Side-chain variants of a minibinder against an HTH arsR-type domain-containing protein

The target was an HTH arsR-type domain-containing protein.

Target sequence: MFQKKYYFCSMDVGIIEKAANAIADKHRLSIIMEVAHKGKIVCGDVCCLCSLSQPTVSHHVKILVDSGVLNSVKSGRIVELTLNKEMMKQLSMFFLKLS

Starting binder sequence: GFSKEELLELLKEKFEKKGLNPTDFELVLAVILGEESKEEIIEFLKELLEILKEEAKKNPKHKAYVETAEELIKYLENN

A model of the two together, with the target as the first chain:
């Protein structure tokens, strides 16, 4: 039961490239670490945690969500952010291979 | 007795001792922080270790990453 071939095809190269570009920014990495640490963050609270203006945070969060690095879930009028765990595992392995 | 904070301090300590750049492991830290149980963290580290071992055959500079992953797994299994 060897599935090495299937793992190589489990995530599109274009998807990985977009996610890699999304995390290649110090502010976006900081947002990722805050979300990871807290498990779940209300989108409106990110600016307070990262010392960034709200428009700047909204820009970075949009990039992270659009790339699939963060999941966003609407709960009433609040947007909650969590890590996409599978994406994060794939990215961590991908970047360690390149280092 | 296991805490994520202690694990992260251990990882940072081992990186500094080996002269490794912490940013090389930043995504690994994010994954560890996001896992809820010691068992999930061990499973992730074992998967990572397999990849790192393969890379170390091609690129010996990755040997320090292999050693670090092994030390973290041993810490978690013993605590």
């Amino acid at each position: 039961m060897f599935q090495k071939k299937y793992y190589f095809c489990s995530m599109d190269v274009g998807i990985i490239e977009k996610a890699a570009n999304a995390i290649a920014d110090k502010h976006r990495l900081s947002i990722i670490m805050e979300v990871a640490h807290k498990g779940k963050i209300v989108c409106g609270d990110v600016c307070c945690l990262c010392s960034l203006s709200q428009p700047t945070v909204s820009h970075h969060v949009k990039i992270l969500v659009d790339s699939g690095v963060l999941n966003s879930v609407k709960s009433g009028r609040i947007v909650e952010l969590t890590l996409n765990k599978e994406m994060m595992k794939q990215l961590s392995m991908f970047f360690l291979k390149l280092s | 007795g296991f805490s994520k904070e202690e694990l992260l301090e251990l990882l940072k300590e081992k990186f500094e001792k080996k002269g490794l750049n912490p940013t090389d492991f930043e995504l690994v830290l994010a994954v560890i922080l996001g896992e809820e149980s010691k068992e999930e963290i061990i499973e992730f580290l074992k998967e990572l270790l397999e990849i790192l071992k393969e890379e170390a055959k091609k690129n010996p500079k990755h040997k320090a990453y292999v050693e670090t992953a092994e030390e973290l797994i041993k810490y978690l299994e013993n605590n």

All structures and outcomes described here were predicted by computation, and none was measured by experiment.

Trial 1. Phe25→Ile/Leu33→Pro altered helix 2 of the starting binder, where Phe25 rested against target Leu96 and Leu33 against target Ala36 and His37. With these edits, binding was predicted to weaken greatly, and no reliable bound structure emerged. Proline lacks a backbone NH and may have distorted the helix, although the loss of the aromatic ring could also have mattered.

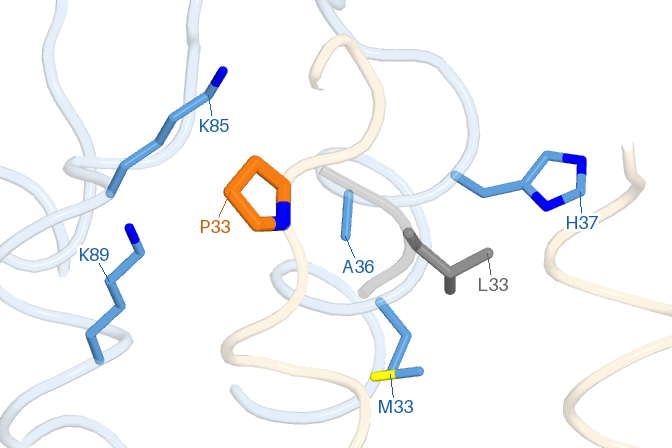
Leu33→Pro is overlaid on the earlier pose near target Met33, Ala36 and His37, with the old side chain gray, the new one orange and target residues blue. The close-ups each come from a single predicted structure, whose polar contacts are dashed; the text counts only contacts that most of the models share.

Trial 2. Leu27→Ala/Leu52→Ala shortened two binder leucines. Leu27, in helix 2, touched target Ile23, Leu91, Ser92 and Phe95, while Leu52, in helix 3, touched target Leu96. Modelled binding deteriorated sharply, so the starting sequence remained the working design. The variant could not be placed with confidence, perhaps because this version of the interface could not spare so much nonpolar surface at once.

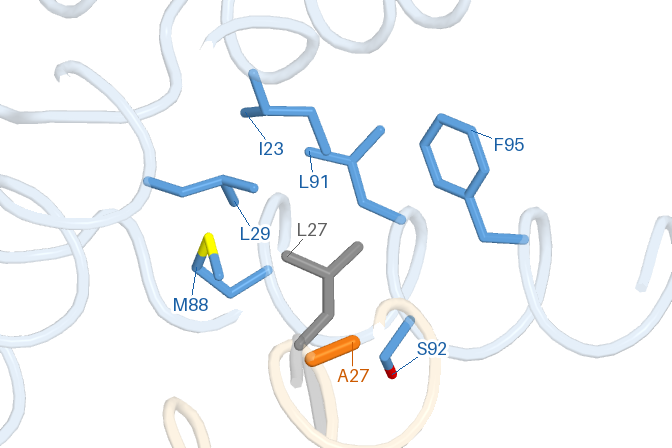
Leu27→Ala is overlaid on the earlier pose among target Ile23, Leu91, Ser92 and Phe95.

Trial 3. Thr23→Met/Asp24→Leu replaced two polar residues in binder helix 2. Thr23 had no lasting contact with the target, and Asp24 only grazed target Leu96 and Ser99. Predicted affinity increased, and both edits entered the working design. Met23 lay against target Ile23, Leu29 and Phe95, and Leu24 against target Ser92 and Leu96. Elsewhere, binder Asn21 gained a hydrogen bond to target Ser99 and binder Leu29 met target Met33, while binder Glu55 and Tyr65 drew away from target Lys97 and Leu96, respectively. Covering more hydrophobic target surface probably explained the gain, though neither edit was tested alone.

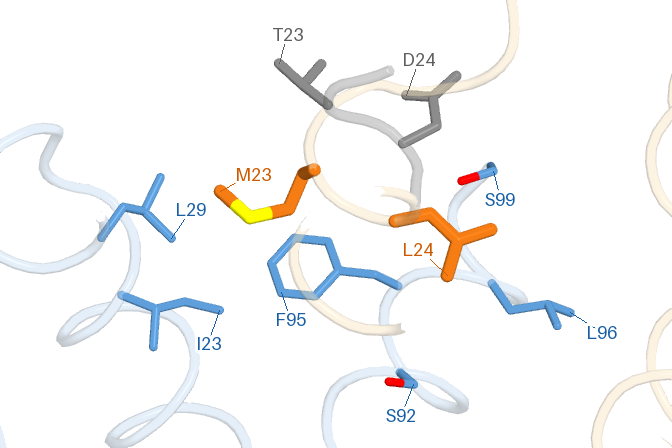
Thr23→Met/Asp24→Leu is shown with target Ile23, Leu29, Ser92, Phe95 and Leu96.

Trial 4. Glu26→Leu removed a charge from binder helix 2, at a residue that only brushed target Met33. The computed effect on binding was strongly detrimental, and no dependable complex was obtained. Leucine might have seemed a natural partner for methionine, and the contacts did not explain the loss.

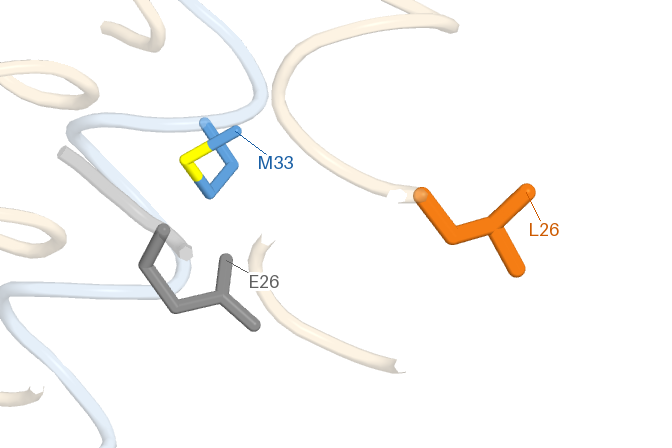
Glu26→Leu is overlaid on the earlier pose beside target Met33.

Trial 5. Ala30→Phe/His62→Ile changed binder helices 2 and 4. Ala30 sat against target Met33, while His62 touched target Ser99 and hydrogen-bonded to its backbone. Once the pair was applied, the binder was expected to hold the target far more weakly. Its placement became uncertain. The phenyl ring may have been too large for a space occupied by a methyl group, and an isoleucine side chain could not form a hydrogen bond.

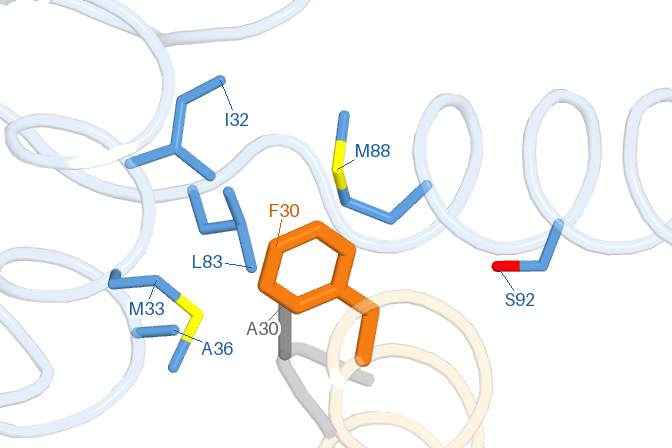
Ala30→Phe is shown with target Ile32, Met33, Ala36, Leu83 and Met88.

Trial 6. Ala30→Leu/Glu47→Arg enlarged the same binder alanine beside target Met33 and reversed the charge of a helix 3 residue that touched target Met93. Predicted binding deteriorated severely, leaving no trustworthy bound arrangement. Crowding at position 30 would fit both this trial and the previous one, but each carried a second edit that could have been responsible.

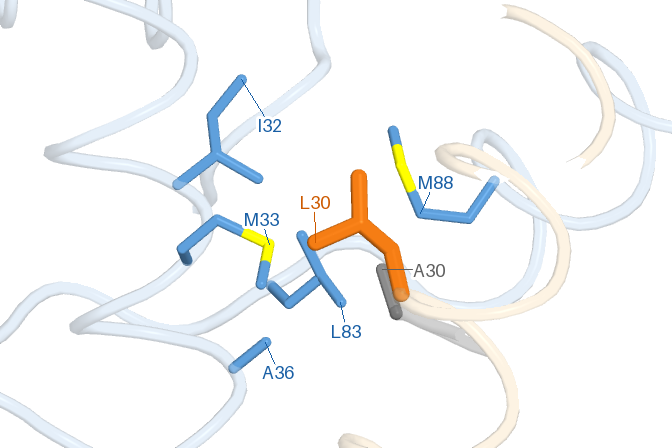
Ala30→Leu is shown with target Ile32, Met33, Ala36, Leu83 and Met88.

Trial 7. Asn21→Tyr/Glu35→Ser changed two binder loop residues. Asn21 hydrogen-bonded to target Ser99, and Glu35 formed a salt bridge with target Lys89. Relative to the working design, computed affinity decreased steeply. Tyr21 leaned on target Phe95 and Ser99 without the hydrogen bond, and Ser35 made no persistent contact. The new aromatic packing apparently did not repay the loss of two polar interactions, whose separate worth remained unknown.

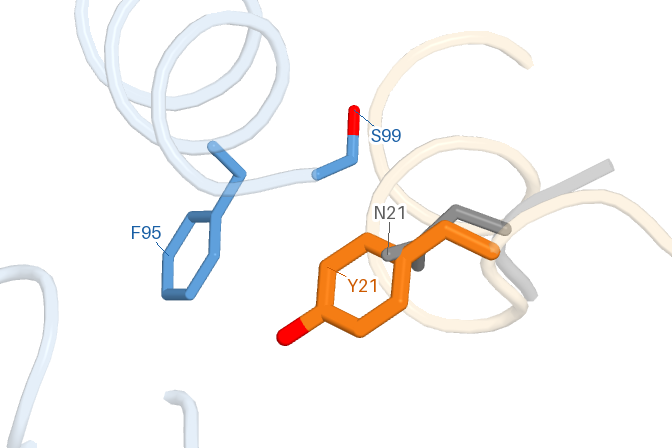
Asn21→Tyr is shown beside target Phe95 and Ser99.

Trial 8. Leu27→Ser put a small polar residue where the binder leucine had met target Ile23, Leu91, Ser92 and Phe95. The predicted effect was highly unfavorable, and the binder found no well-defined position. A likely reason was that serine gave up nonpolar contact while bringing a hydroxyl group, which is costly to remove from water, into a largely hydrophobic site.

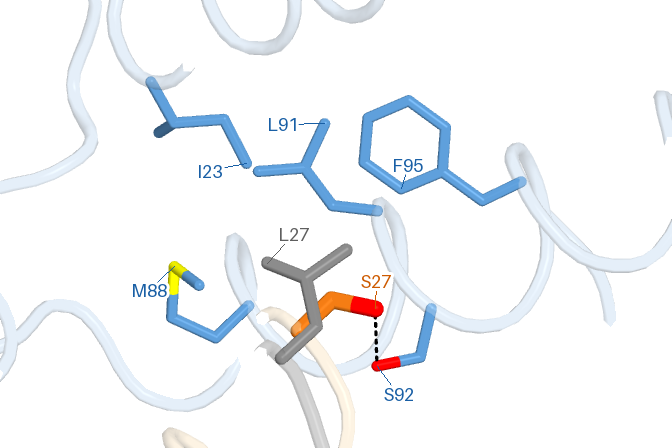
Leu27→Ser is shown among target Ile23, Met88, Leu91, Ser92 and Phe95.

Trial 9. Leu27→Ala/Ile51→Val trimmed that same binder leucine, together with a helix 3 isoleucine that touched target Met93 and Lys97. With these edits, binding was predicted to strengthen greatly, and both were carried forward. Ala27 no longer reached target Ile23 but kept Leu91, Ser92 and Phe95, and Val51 lay against target Met93 and Leu96. Binder Leu24, Glu26 and Leu33 gained contacts with target Phe95, Leu29 and Met33, respectively. Smaller nonpolar side chains may have let the helices settle closer without burying a hydroxyl as serine would. Neither edit could be credited alone, and trial 2 suggested that the value of Ala27 depended on its surroundings.

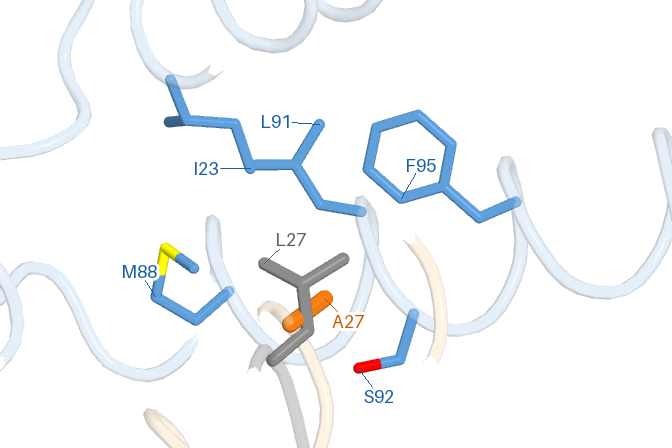
Leu27→Ala is shown among target Ile23, Met88, Leu91, Ser92 and Phe95.

Trial 10. Glu55→Asp/Tyr65→Leu shortened a binder helix 3 residue that skimmed target Leu96 and Lys97, and removed a helix 4 ring that rested on target Ser99. Modelled binding deteriorated markedly. The binder adopted a different pose, in which neither new residue kept steady contact with the target. One or both of the longer side chains may have helped to set its orientation.

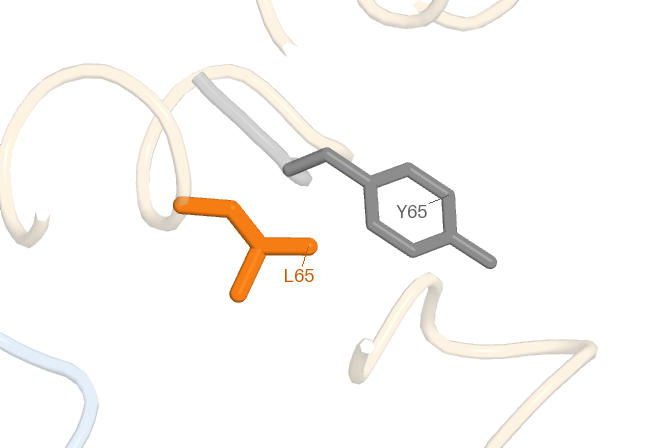
Tyr65→Leu is shown with the old binder laid onto the new pose, with no target residue near enough to be drawn.

Trial 11. Leu48→Tyr introduced an aromatic ring into binder helix 3, where leucine contacted target Ser92, Met93 and Leu96. Predicted affinity fell far below that of the working design, and the complex could not be modelled reliably. The rigid, hydroxyl-bearing ring probably fitted poorly between the closely apposed helices.

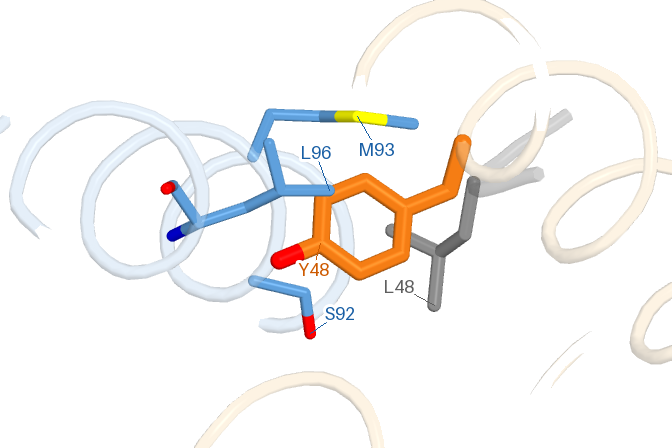
Leu48→Tyr is overlaid on the earlier pose beside target Ser92, Met93 and Leu96.

Trial 12. Val31→Phe enlarged a binder helix 2 residue nestled against target Met88 and Lys89. Its computed effect was severely detrimental, with no convincing bound structure. Valine presumably matched the space beside the methionine and the hydrocarbon stem of the lysine, whereas phenylalanine would have pushed the surfaces apart.

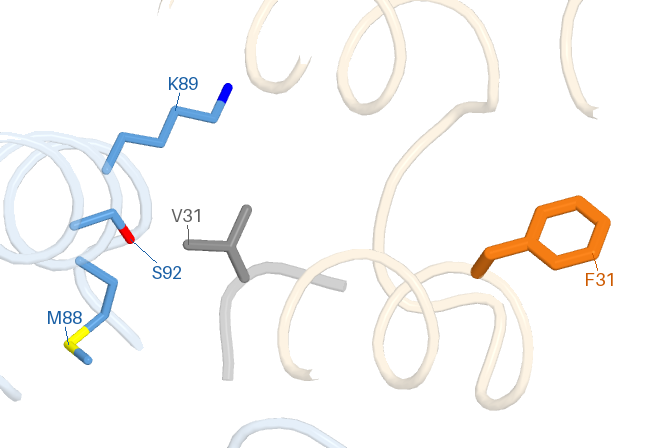
Val31→Phe is overlaid on the earlier pose beside target Met88, Lys89 and Ser92.

Trial 13. Gly34→Asp added a side chain at the end of binder helix 2, where the glycine backbone hydrogen-bonded to target Lys85. With this edit, association was expected to weaken drastically. No secure placement was found, despite the prospect of pairing with the lysine. Glycine at a helix end often takes backbone angles that other residues tolerate less well, so strain or simple crowding may have been the cause.

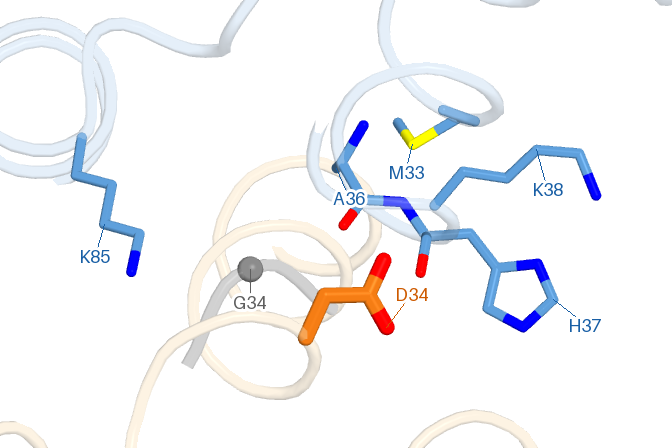
Gly34→Asp is overlaid on the earlier pose near target Ala36, His37 and Lys85.

Trial 14. Tyr65→Asn replaced the binder ring lying on target Ser99 with a short amide. Predicted binding deteriorated greatly. The pose changed, and Asn65 had no stable target contact. Both variants lacking this tyrosine had now shifted, which suggested that its ring supported the binding arrangement more than its modest contact implied.

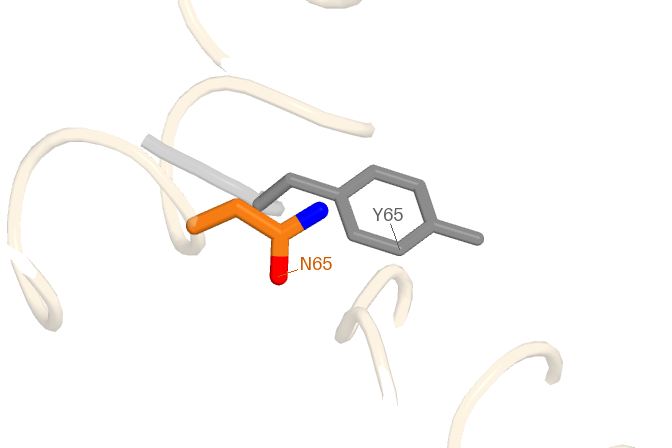
Tyr65→Asn is shown with the old binder laid onto the new pose, with no target residue within drawing range.

Trial 15. Leu52→Ala shortened the binder helix 3 leucine that touched target Leu96. Computed affinity increased over that of the working design, and the edit was retained. Ala52 still touched target Leu96, binder Tyr65 regained contact with that residue, and binder His62 hydrogen-bonded to its backbone. Binder Glu55 also returned to target Lys97. Less bulk probably allowed these neighbors to approach. The working design now held both alanines from trial 2, so their effect appeared to depend on one or more of binder Met23, Leu24 and Val51.

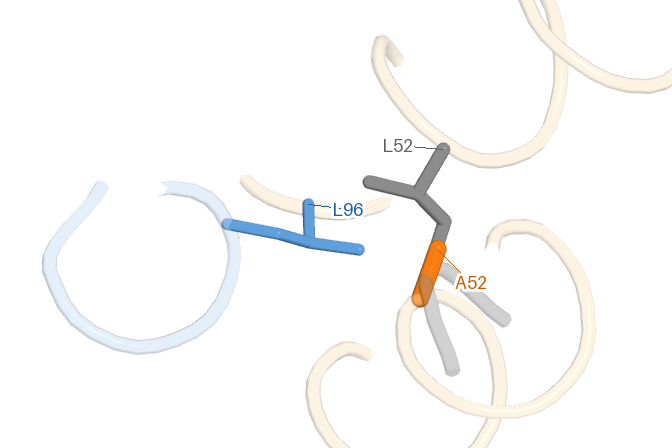
Leu52→Ala is shown beside target Leu96.

Trial 16. Leu48→Met exchanged a binder leucine, by then touching target Ser92 and Met93, for an unbranched side chain. The predicted effect was about neutral, and the working design kept leucine. Met48 preserved both contacts and also reached target Leu96. Being flexible and close to leucine in volume, it could presumably adapt to a space that tyrosine could not.

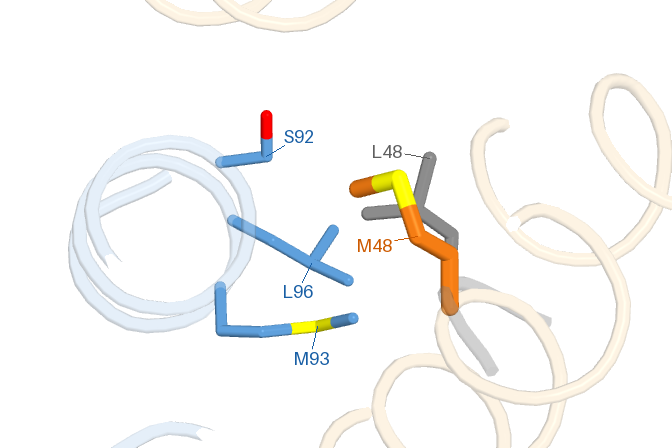
Leu48→Met is shown with target Ser92, Met93 and Leu96.

Trial 17. Glu47→Ile/Ala52→Met altered binder helix 3, where Glu47 now lay against target Tyr7 and Ala52 against target Leu96. With both applied, binding was predicted to weaken sharply, and the bound geometry was left unresolved. Methionine may have restored the crowding that alanine had relieved. Loss of the glutamate, also replaced in trial 6, was another possible cause.

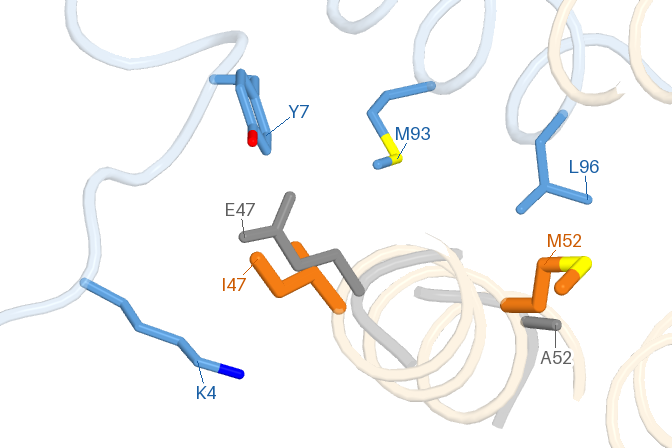
Glu47→Ile/Ala52→Met is overlaid on the earlier pose near target Lys4, Tyr7, Met93 and Leu96.

Trial 18. Val28→Ser/Leu33→Ser made two positions in binder helix 2 polar. Val28 scarcely reached target Ser92, whereas Leu33 covered target Met33, Ala36 and His37. Modelled binding deteriorated, and the edits were not kept. Ser28 made a backbone hydrogen bond to target Ser92, but Ser33 only grazed target Ala36 and His37, and binder Leu24 lost its contact with target Phe95. The lost nonpolar packing probably outweighed the added bond.

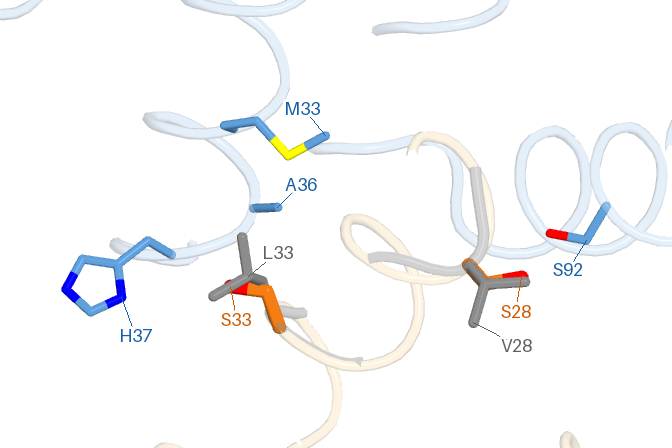
Val28→Ser/Leu33→Ser is shown with target Met33, Ala36, His37 and Ser92.

The best design of the series was that of trial 15, carrying Thr23→Met/Asp24→Leu/Leu27→Ala/Ile51→Val/Leu52→Ala. It was predicted to bind far better than the starting design, and its interface was modelled with confidence.

Final binder sequence: GFSKEELLELLKEKFEKKGLNPMLFEAVLAVILGEESKEEIIEFLKELLEVAKEEAKKNPKHKAYVETAEELIKYLENN

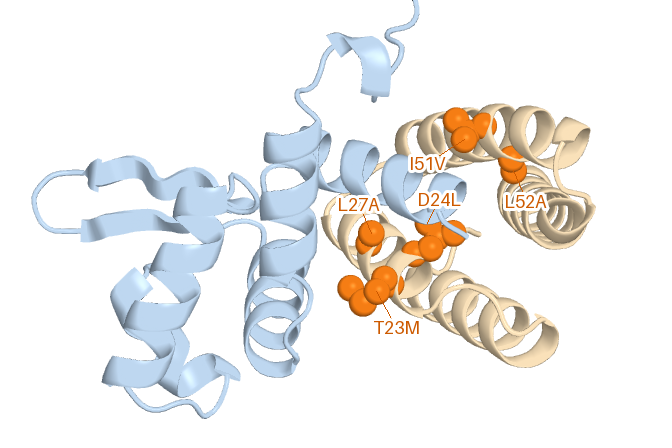
The whole final complex is shown with the target pale blue, the binder pale orange and the side chains that differ from the start as orange spheres.

Against this target, the predictions favored a close-fitting nonpolar face on binder helices 2 and 3, laid over the target helix running through Met88, Ser92, Met93, Phe95 and Leu96 and extending to target Ile23 and Met33. Sizable hydrophobic side chains suited binder positions 23, 24 and 33, and either leucine or methionine suited position 48. Small nonpolar residues filled out the face, with alanine at 27, 30 and 52 and valine at 31 and 51. The alanines at 27 and 52 were favored only in designs that also held Met23, Leu24 and Val51, and several preferences rested on paired edits.

Around that face, the predictions favored keeping binder Asn21 hydrogen-bonded to target Ser99, Gly34 bonded through its backbone to target Lys85, and Glu35 paired with target Lys85 and Lys89. The best design also kept Glu26 beside target Leu29 and Met33, the ring of Tyr65 over target Leu96 and Ser99, and hydrogen bonds from Lys61 and His62 to the target backbone. The binder changes to avoid, on the evidence of single edits, were aromatic bulk at 31 or 48, serine at 27, leucine at 26, aspartate at 34 and asparagine at 65. Paired edits argued less directly against enlarging positions 30 or 52 and against placing proline or serine at 33.